This site on a galectin from Plectus sambesii asked a binder to cover mixed chemistry: strands and loops where aromatic rings lie among acidic and basic side chains. Covering a ring sheds water favorably, while covering a charge is costly unless a polar partner replaces that water. Every structure and effect described here came from computation, and none was confirmed by experiment.

Target sequence: MHIHHPETPFYHCVAGKIHPGMKIEVYGKVKHGCHQSFTVELVSGPTIVLHMNPRFGYGGCHELVMNSNIGGCWGHEERHHNPFHHGDHFDLKIKVHESHYDITVNGCHVCHFHHRMSPFTVDGLRIHGDVKIEDIHLHHHHC

Starting minibinder, 87 residues: GRRRRARRKALAAALGNLGQAYFYLGEAYAVLANNQDDPAPTPEQRREYRRQARRYYRKALKYYRKAIALDPSSEPLYPGYPYVLHQ

In silico complex, binder last:
């Protein structure tokens, strides 16, 4: 899968495509905007299996916030240093492993997000906020 | 006491979830309005989709505000909130 210059807000069906051995690449640019963050999510219908929220002042913070929303409930927030910067192009890689997602930005490891729900349940990729998307790729990765 | 606090948190969570549902409904209409694939929407259809998106964003804002008023610590749970404030 390869999608050029999609508009935001963005949604694409990825049902059956998210499992251990797969990688999602998002090439984009962090915009200056009123949201003071952007969001990349893997969803299963109304459920948010993986929520990735780099913040640039939103909620009084400049961290990368990771979470899930399962059964209408937000889980435990996992906070990391935010590798994204205003006005910068980025290469985000989300690699799917047996036990976790491996998050890499611009070739540097950022964090692991352990599976709270099976990655096989993911049916959608959703992106919104202060971001301009340049390309999205979905393909196999080497572990 | 504990029973009242737990009830307040449960109500705030429910209102926040309703805000989330309306936010993503607004996003769905925005995605439709932005569709460039065949068959692409007509300009009139795009205007209608954008009108529906704004309508649902305003509903999202209503319920986010109720949730935050009831539990102010919940505001960072709603990344859609700053977006709908500026719509």
């Amino acid at each position: 899968m390869h999608i050029h210059h999609p508009e935001t807000p963005f949604y694409h069906c990825v049902a059956g495509k998210i499992h251990p051995g797969m990688k999602i690449e998002v090439y984009g640019k962090v915009k200056h905007g009123c949201h003071q963050s952007f969001t990349v999510e893997l969803v299963s219908g109304p459920t948010i299996v993986l929520h990735m929220n780099p913040r640039f002042g939103y909620g009084g913070c400049h961290e990368l916030v990771m979470n899930s929303n399962i059964g209408g409930c937000w889980g435990h927030e996992e906070r990391h240093h935010n590798p994204f910067h205003h006005g910068d192009h980025f290469d985000l890689k989300i690699k799917v492993h047996e036990s976790h997602y491996d998050i890499t930005v611009n070739g540097c490891h950022v964090c692991h997000f352990h599976h709270r729900m099976s990655p096989f349940t993911v049916d959608g990729l959703r992106i919104h906020g202060d971001v301009k998307i340049e390309d999205i790729h979905l393909h196999h990765h080497h572990c | 006491g504990r029973r009242r606090r737990a009830r307040r948190k449960a109500l705030a969570a429910a209102l926040g979830n309703l805000g989330q549902a309306y936010f993503y409904l607004g996003e769905a209409y925005a995605v439709l309005a932005n569709n460039q694939d065949d068959p692409a929407p007509t300009p009139e259809q795009r205007r209608e989709y954008r009108r529906q998106a704004r309508r649902y964003y305003r509903k999202a804002l209503k319920y986010y505000r109720k949730a935050i008023a009831l539990d102010p610590s919940s505001e960072p749970l709603y990344p859609g909130y700053p977006y709908v404030l500026h719509q």

At the start, the binder's first helix lay across the target's P9, R126 and H128, while its C-terminal stretch met C34, H35, Y58 and W74. All mutations below were made in the binder.

## Variant 1: A40E

A40, in a loop, had no persistent contact with the target. For predicted binding, A40E was neutral. The glutamate found no partner either, and probably stayed in solvent. Alanine was retained.

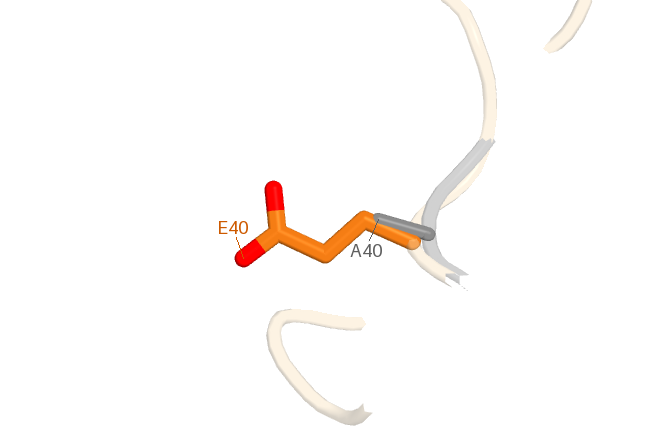
A40E, with no target residue near enough to draw; close-ups show old side chains in gray, new ones in orange and target residues in blue. These views use one predicted model apiece and draw its polar contacts as dashes; a bond that most other predictions lack is treated as absent in the text.

## Variant 2: L77K

L77, in helix 3, rested against the target's W74 and hydrogen-bonded to it through the backbone. The model estimated that L77K did not appreciably change binding. The variant could not be placed reliably, so the apparent tolerance went unexplained. Leucine stayed.

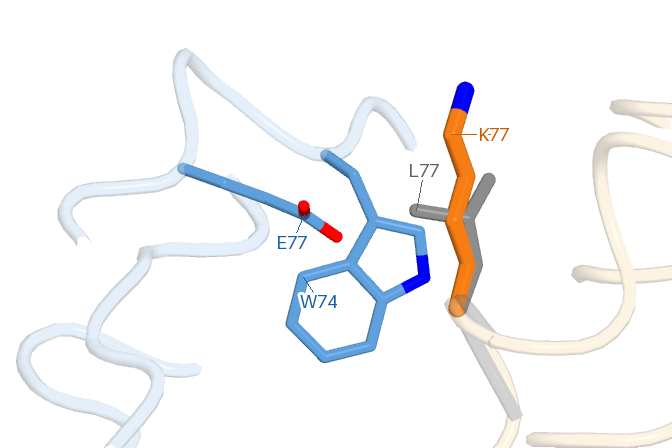
L77K beside the target's W74 and E77.

## Variant 3: E75L

E75, also in helix 3, made a backbone hydrogen bond to the target's Y58. With E75L, predicted binding improved. Leucine kept that bond and added no clear contact at this stage; a nonpolar side chain may simply have suited the ring's surroundings better than a charge. This became the running best.

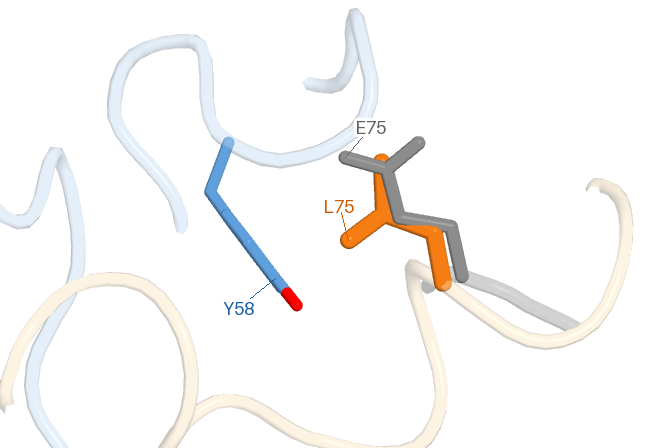
E75L beside the target's Y58.

## Variant 4: P82K

P82, in helix 4, lay against the target's H35 and Y58. Compared with the running best, the P82K variant was predicted to bind more weakly. Its pose was uncertain, but a flexible, charged chain plausibly fitted these rings less well than compact, rigid proline. It was dropped.

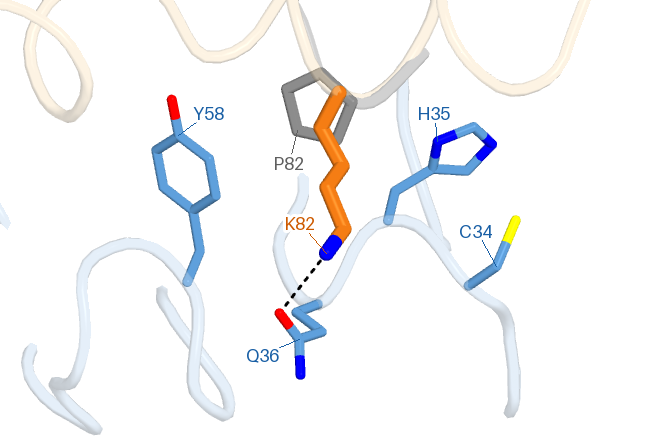
P82K with the target's C34, H35, Q36 and Y58.

## Variant 5: F23N

F23, in helix 1, leaned on the target's H128. Under F23N, computed affinity moved sharply downward. No dependable pose emerged. Small, polar asparagine probably could not replace the broad surface that phenylalanine offered the histidine, and F23 was kept.

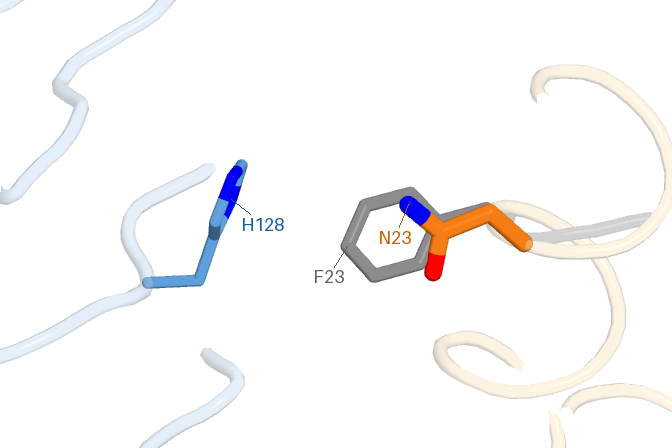
F23N beside the target's H128.

## Variant 6: Y24I

Y24, in helix 1, hydrogen-bonded to the target's E41 and R126 and lay along the arginine. For predicted binding, Y24I was detrimental. The new arrangement was unresolved, though isoleucine has neither a flat ring nor a hydroxyl, and either loss could have mattered. Tyrosine stayed.

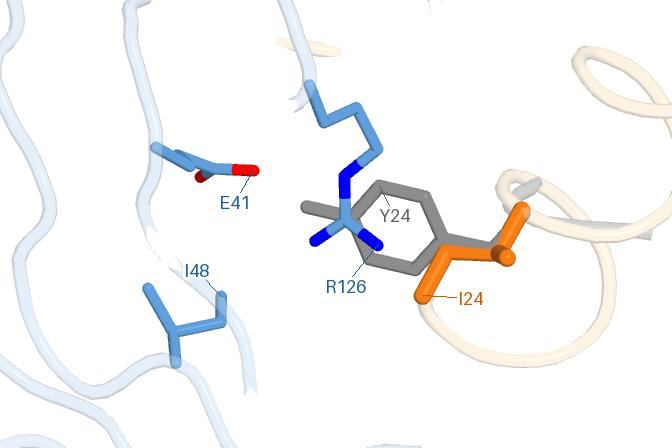
Y24I with the target's E41, I48 and R126.

## Variant 7: N34R/P79S

N34, in helix 1, touched the target's E7, and the loop residue P79 sat against the target's T39, H51 and N53. The model estimated that N34R/P79S diminished binding. With an uncertain pose and neither mutation tested alone, the cause could not be assigned. Both were discarded.

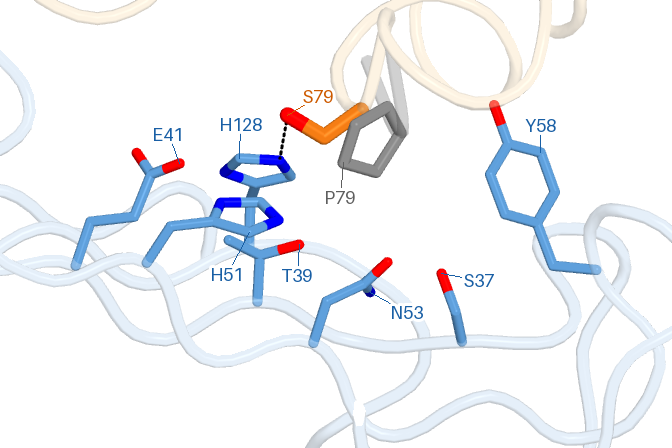
P79S amid the target's S37, T39, E41, H51, N53, Y58 and H128.

## Variant 8: N34H/H86L

N34 again started against the target's E7, while H86, in helix 4, touched the target's C34. With N34H/H86L, predicted binding improved. The new histidine reached P9 as well as E7, and leucine kept the cysteine contact. Elsewhere, V31 picked up the target's F10 and P76 its G59, while P79 lost its H51.

A wider ring at one position or a greasier neighbor for cysteine at the other could have helped, but their effects were not separated. The pair entered the running best.

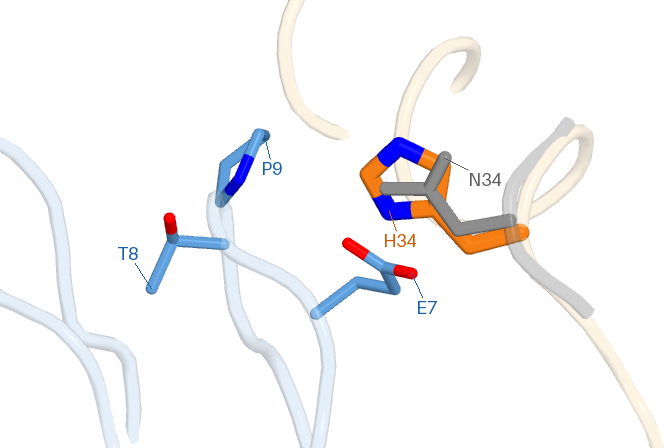
N34H with the target's E7, T8 and P9.

## Variant 9: Y24F

In the running best, Y24 hydrogen-bonded to the target's E41 and rested on R126. The Y24F variant was predicted to bind far more weakly and was rejected. It had no trustworthy pose, but only the hydroxyl had been removed, suggesting that a ring alone could not satisfy this charged patch.

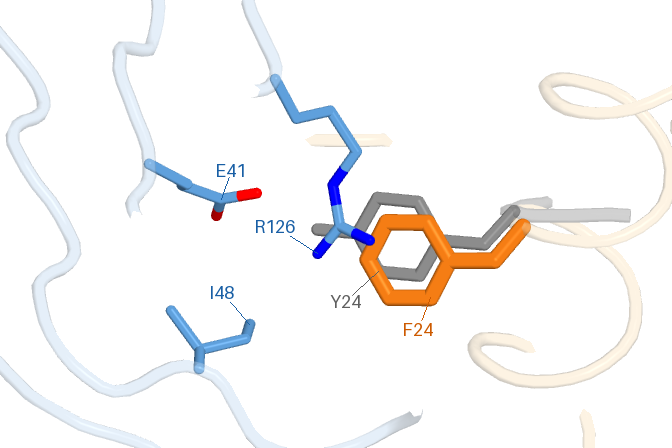
Y24F with the target's E41, I48 and R126.

## Variant 10: V31A

V31, in helix 1, nestled against the target's F10 and Y11. Under V31A, computed affinity fell steeply. The model did not settle on a placement; trimming valine's branches likely left a gap beside the aromatic rings. Valine was retained.

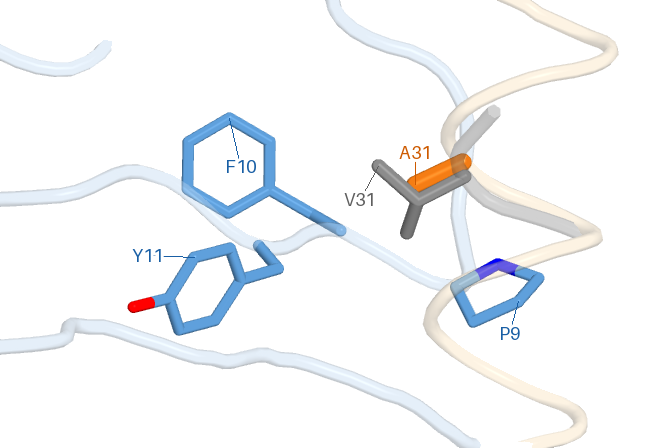
V31A with the target's P9, F10 and Y11.

## Variant 11: E27K

E27, in helix 1, lay against the target's P9. For predicted binding, E27K was strongly detrimental. The pose was unreliable. Lysine's length, or its positive charge not far from the target's R126, may have been unwelcome, and glutamate stayed.

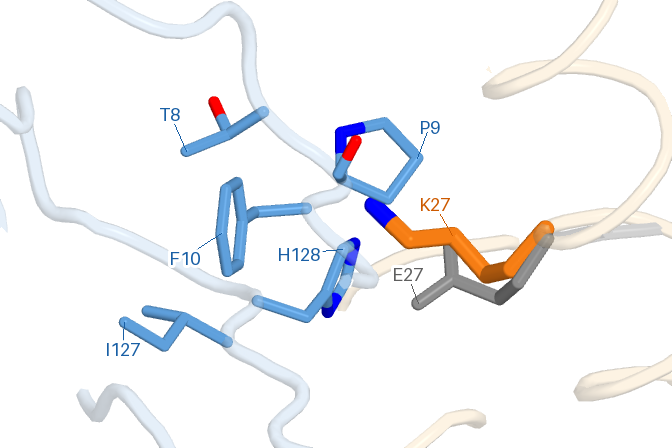
E27K overlaid on the earlier design's pose, with the target's T8, P9, F10, I127 and H128.

## Variant 12: Y83F

Y83, in helix 4, rested on the target's H35. The model estimated that Y83F boosted binding. Phenylalanine touched both C34 and H35 of the target, and V31 regained contact with its P9. The old hydroxyl had shown no hydrogen bond to the target, so removing it may have let the ring settle closer. Y83F was carried forward.

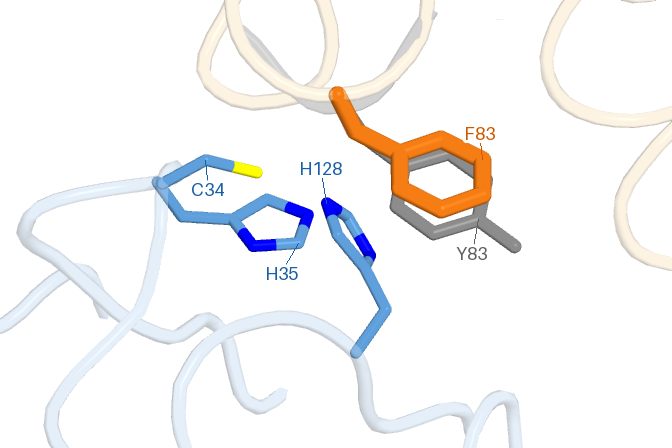
Y83F with the target's C34, H35 and H128.

## Variant 13: Y24F/G80W

Y24 now bonded to the target's E41 and R126 and lay against R126 and H128; the loop residue G80 only grazed H128. With Y24F/G80W, predicted binding weakened greatly, and no reliable pose was found. Y24F alone had already caused a large drop, so the tryptophan's own effect remained unknown. Neither was kept.

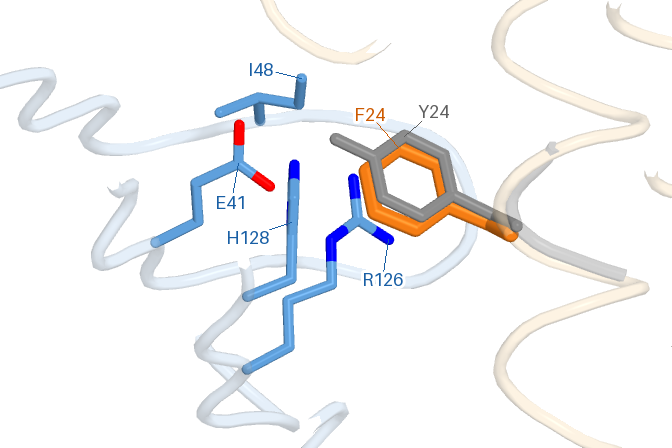
Y24F overlaid on the earlier design's pose, with the target's E41, I48, R126 and H128.

## Variant 14: Q20M

Q20, in helix 1, brushed the target's I48, N69 and W74. Against the running best, the Q20M variant was predicted to bind more tightly. Methionine settled onto W74, and L77 recovered its backbone hydrogen bond to that tryptophan, although P79 lost the target's T39. A pliable, sulfur-containing chain probably suited the indole better than an amide did. This became the running best.

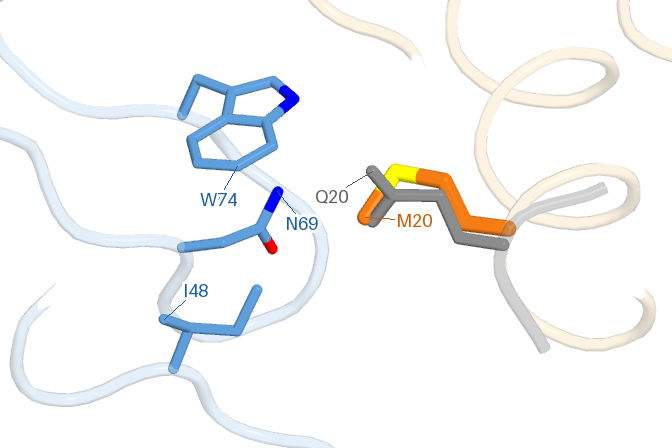
Q20M with the target's I48, N69 and W74.

## Variant 15: Y24E

Y24 still bonded to the target's E41 and R126 and lay along the latter. Under Y24E, computed affinity dropped sharply, leaving the pose in doubt. Glutamate might have paired with arginine, but it lacks the ring, cannot ordinarily donate a hydrogen bond, and would likely repel E41. Tyrosine was retained.

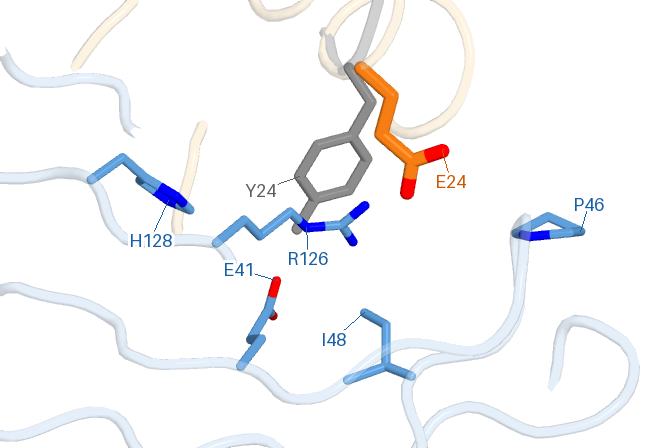
Y24E overlaid on the earlier design's pose, with the target's E41, P46, I48, R126 and H128.

## Variant 16: Y81R

Y81, in helix 4, made only glancing contact with the target's Y58. For predicted binding, Y81R was severely detrimental. Arginine held no lasting target contact, and L77 lost its backbone bond to the target's W74. The tyrosine may have braced the binder's C-terminal stretch, since its direct contact hardly explained the loss. It stayed.

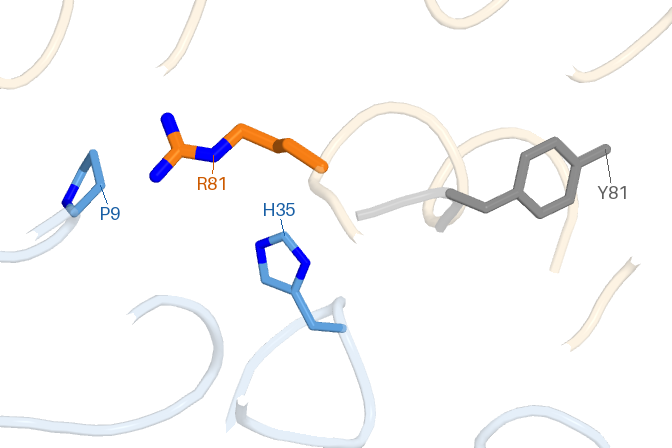
Y81R, with the old binder overlaid on the new pose and the target's P9 and H35 drawn.

## Variant 17: Y57S

Y57, in helix 2, skimmed the target's P9. The model estimated that Y57S diminished binding. Serine made no consistent contact. So light a touch explained little, and the ring may also have supported the binder's own fold. The mutation was dropped.

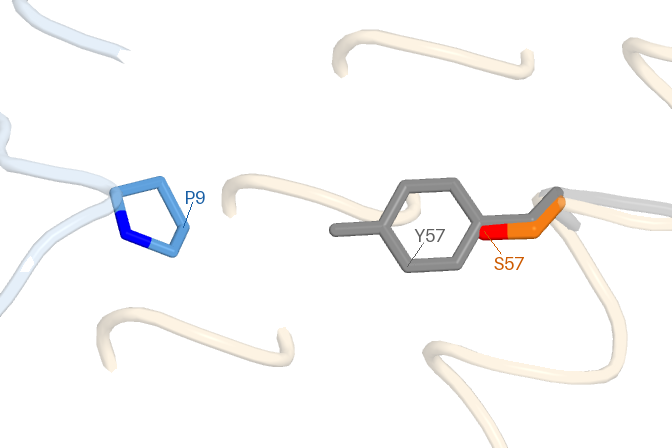
Y57S near the target's P9.

## Variant 18: E27V

E27 now lay against the target's P9 and H128. With E27V, predicted binding held about steady. Valine kept P9 but not H128, and Y24 lost its hydrogen bond to the target's R126. The negative charge thus seemed dispensable, suggesting that E27K had suffered from what lysine introduced. The running best was unchanged.

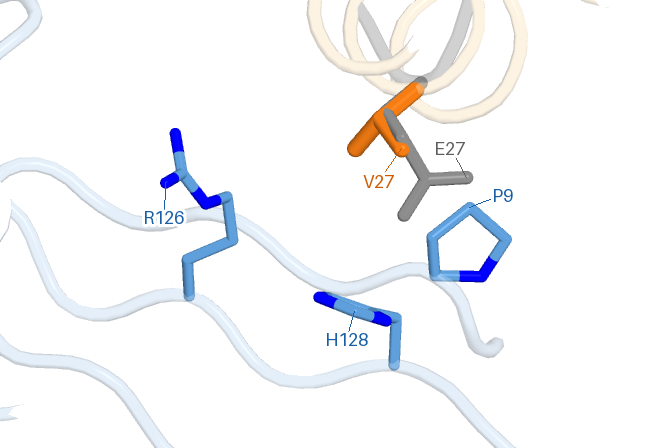
E27V with the target's P9, R126 and H128.

## The final design

The best design overall was variant 14, carrying Q20M/N34H/E75L/Y83F/H86L. It was predicted to bind far better than the start, with a confidently modelled interface in which L75 also rested on the target's Y58.

Final sequence: GRRRRARRKALAAALGNLGMAYFYLGEAYAVLAHNQDDPAPTPEQRREYRRQARRYYRKALKYYRKAIALDPSSLPLYPGYPFVLLQ

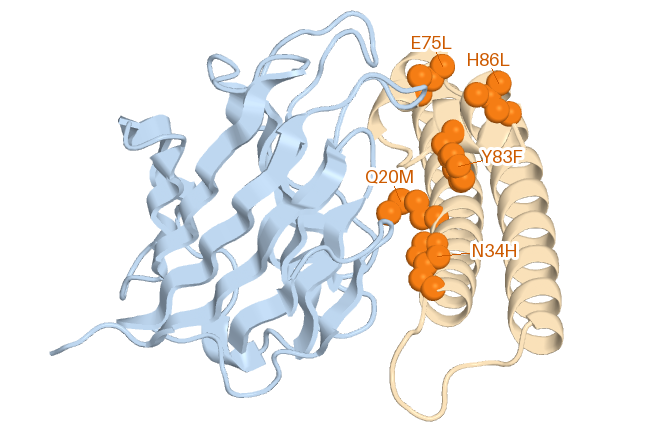
The final complex, with the target in pale blue, the binder in pale orange and side chains that differ from the start as orange spheres.

## What the target wants

On the binder's first helix, the predictions favored tyrosine at 24, offering a ring and a hydroxyl to the target's E41 and R126. Around it, they favored phenylalanine at 23 against H128, valine at 31 against P9, F10 and Y11, and methionine at 20 against W74. Position 27 accepted glutamate or valine.

Toward the C terminus, binder residues 75 to 78 supplied backbone hydrogen bonds to the target's R55, Y58 and W74. The predictions favored nonpolar side chains nearby: leucine at 75, proline at 82 and phenylalanine at 83, covering the target's Y58, H35 and C34. Histidine at binder position 34 and leucine at 86 were supported only as a pair.

The predictions argued against replacing the binder's Y24, shrinking F23 or V31, and introducing positive charges at 27, 81 or 82. They also favored keeping Y57 and Y81, despite how lightly those rings touched the target.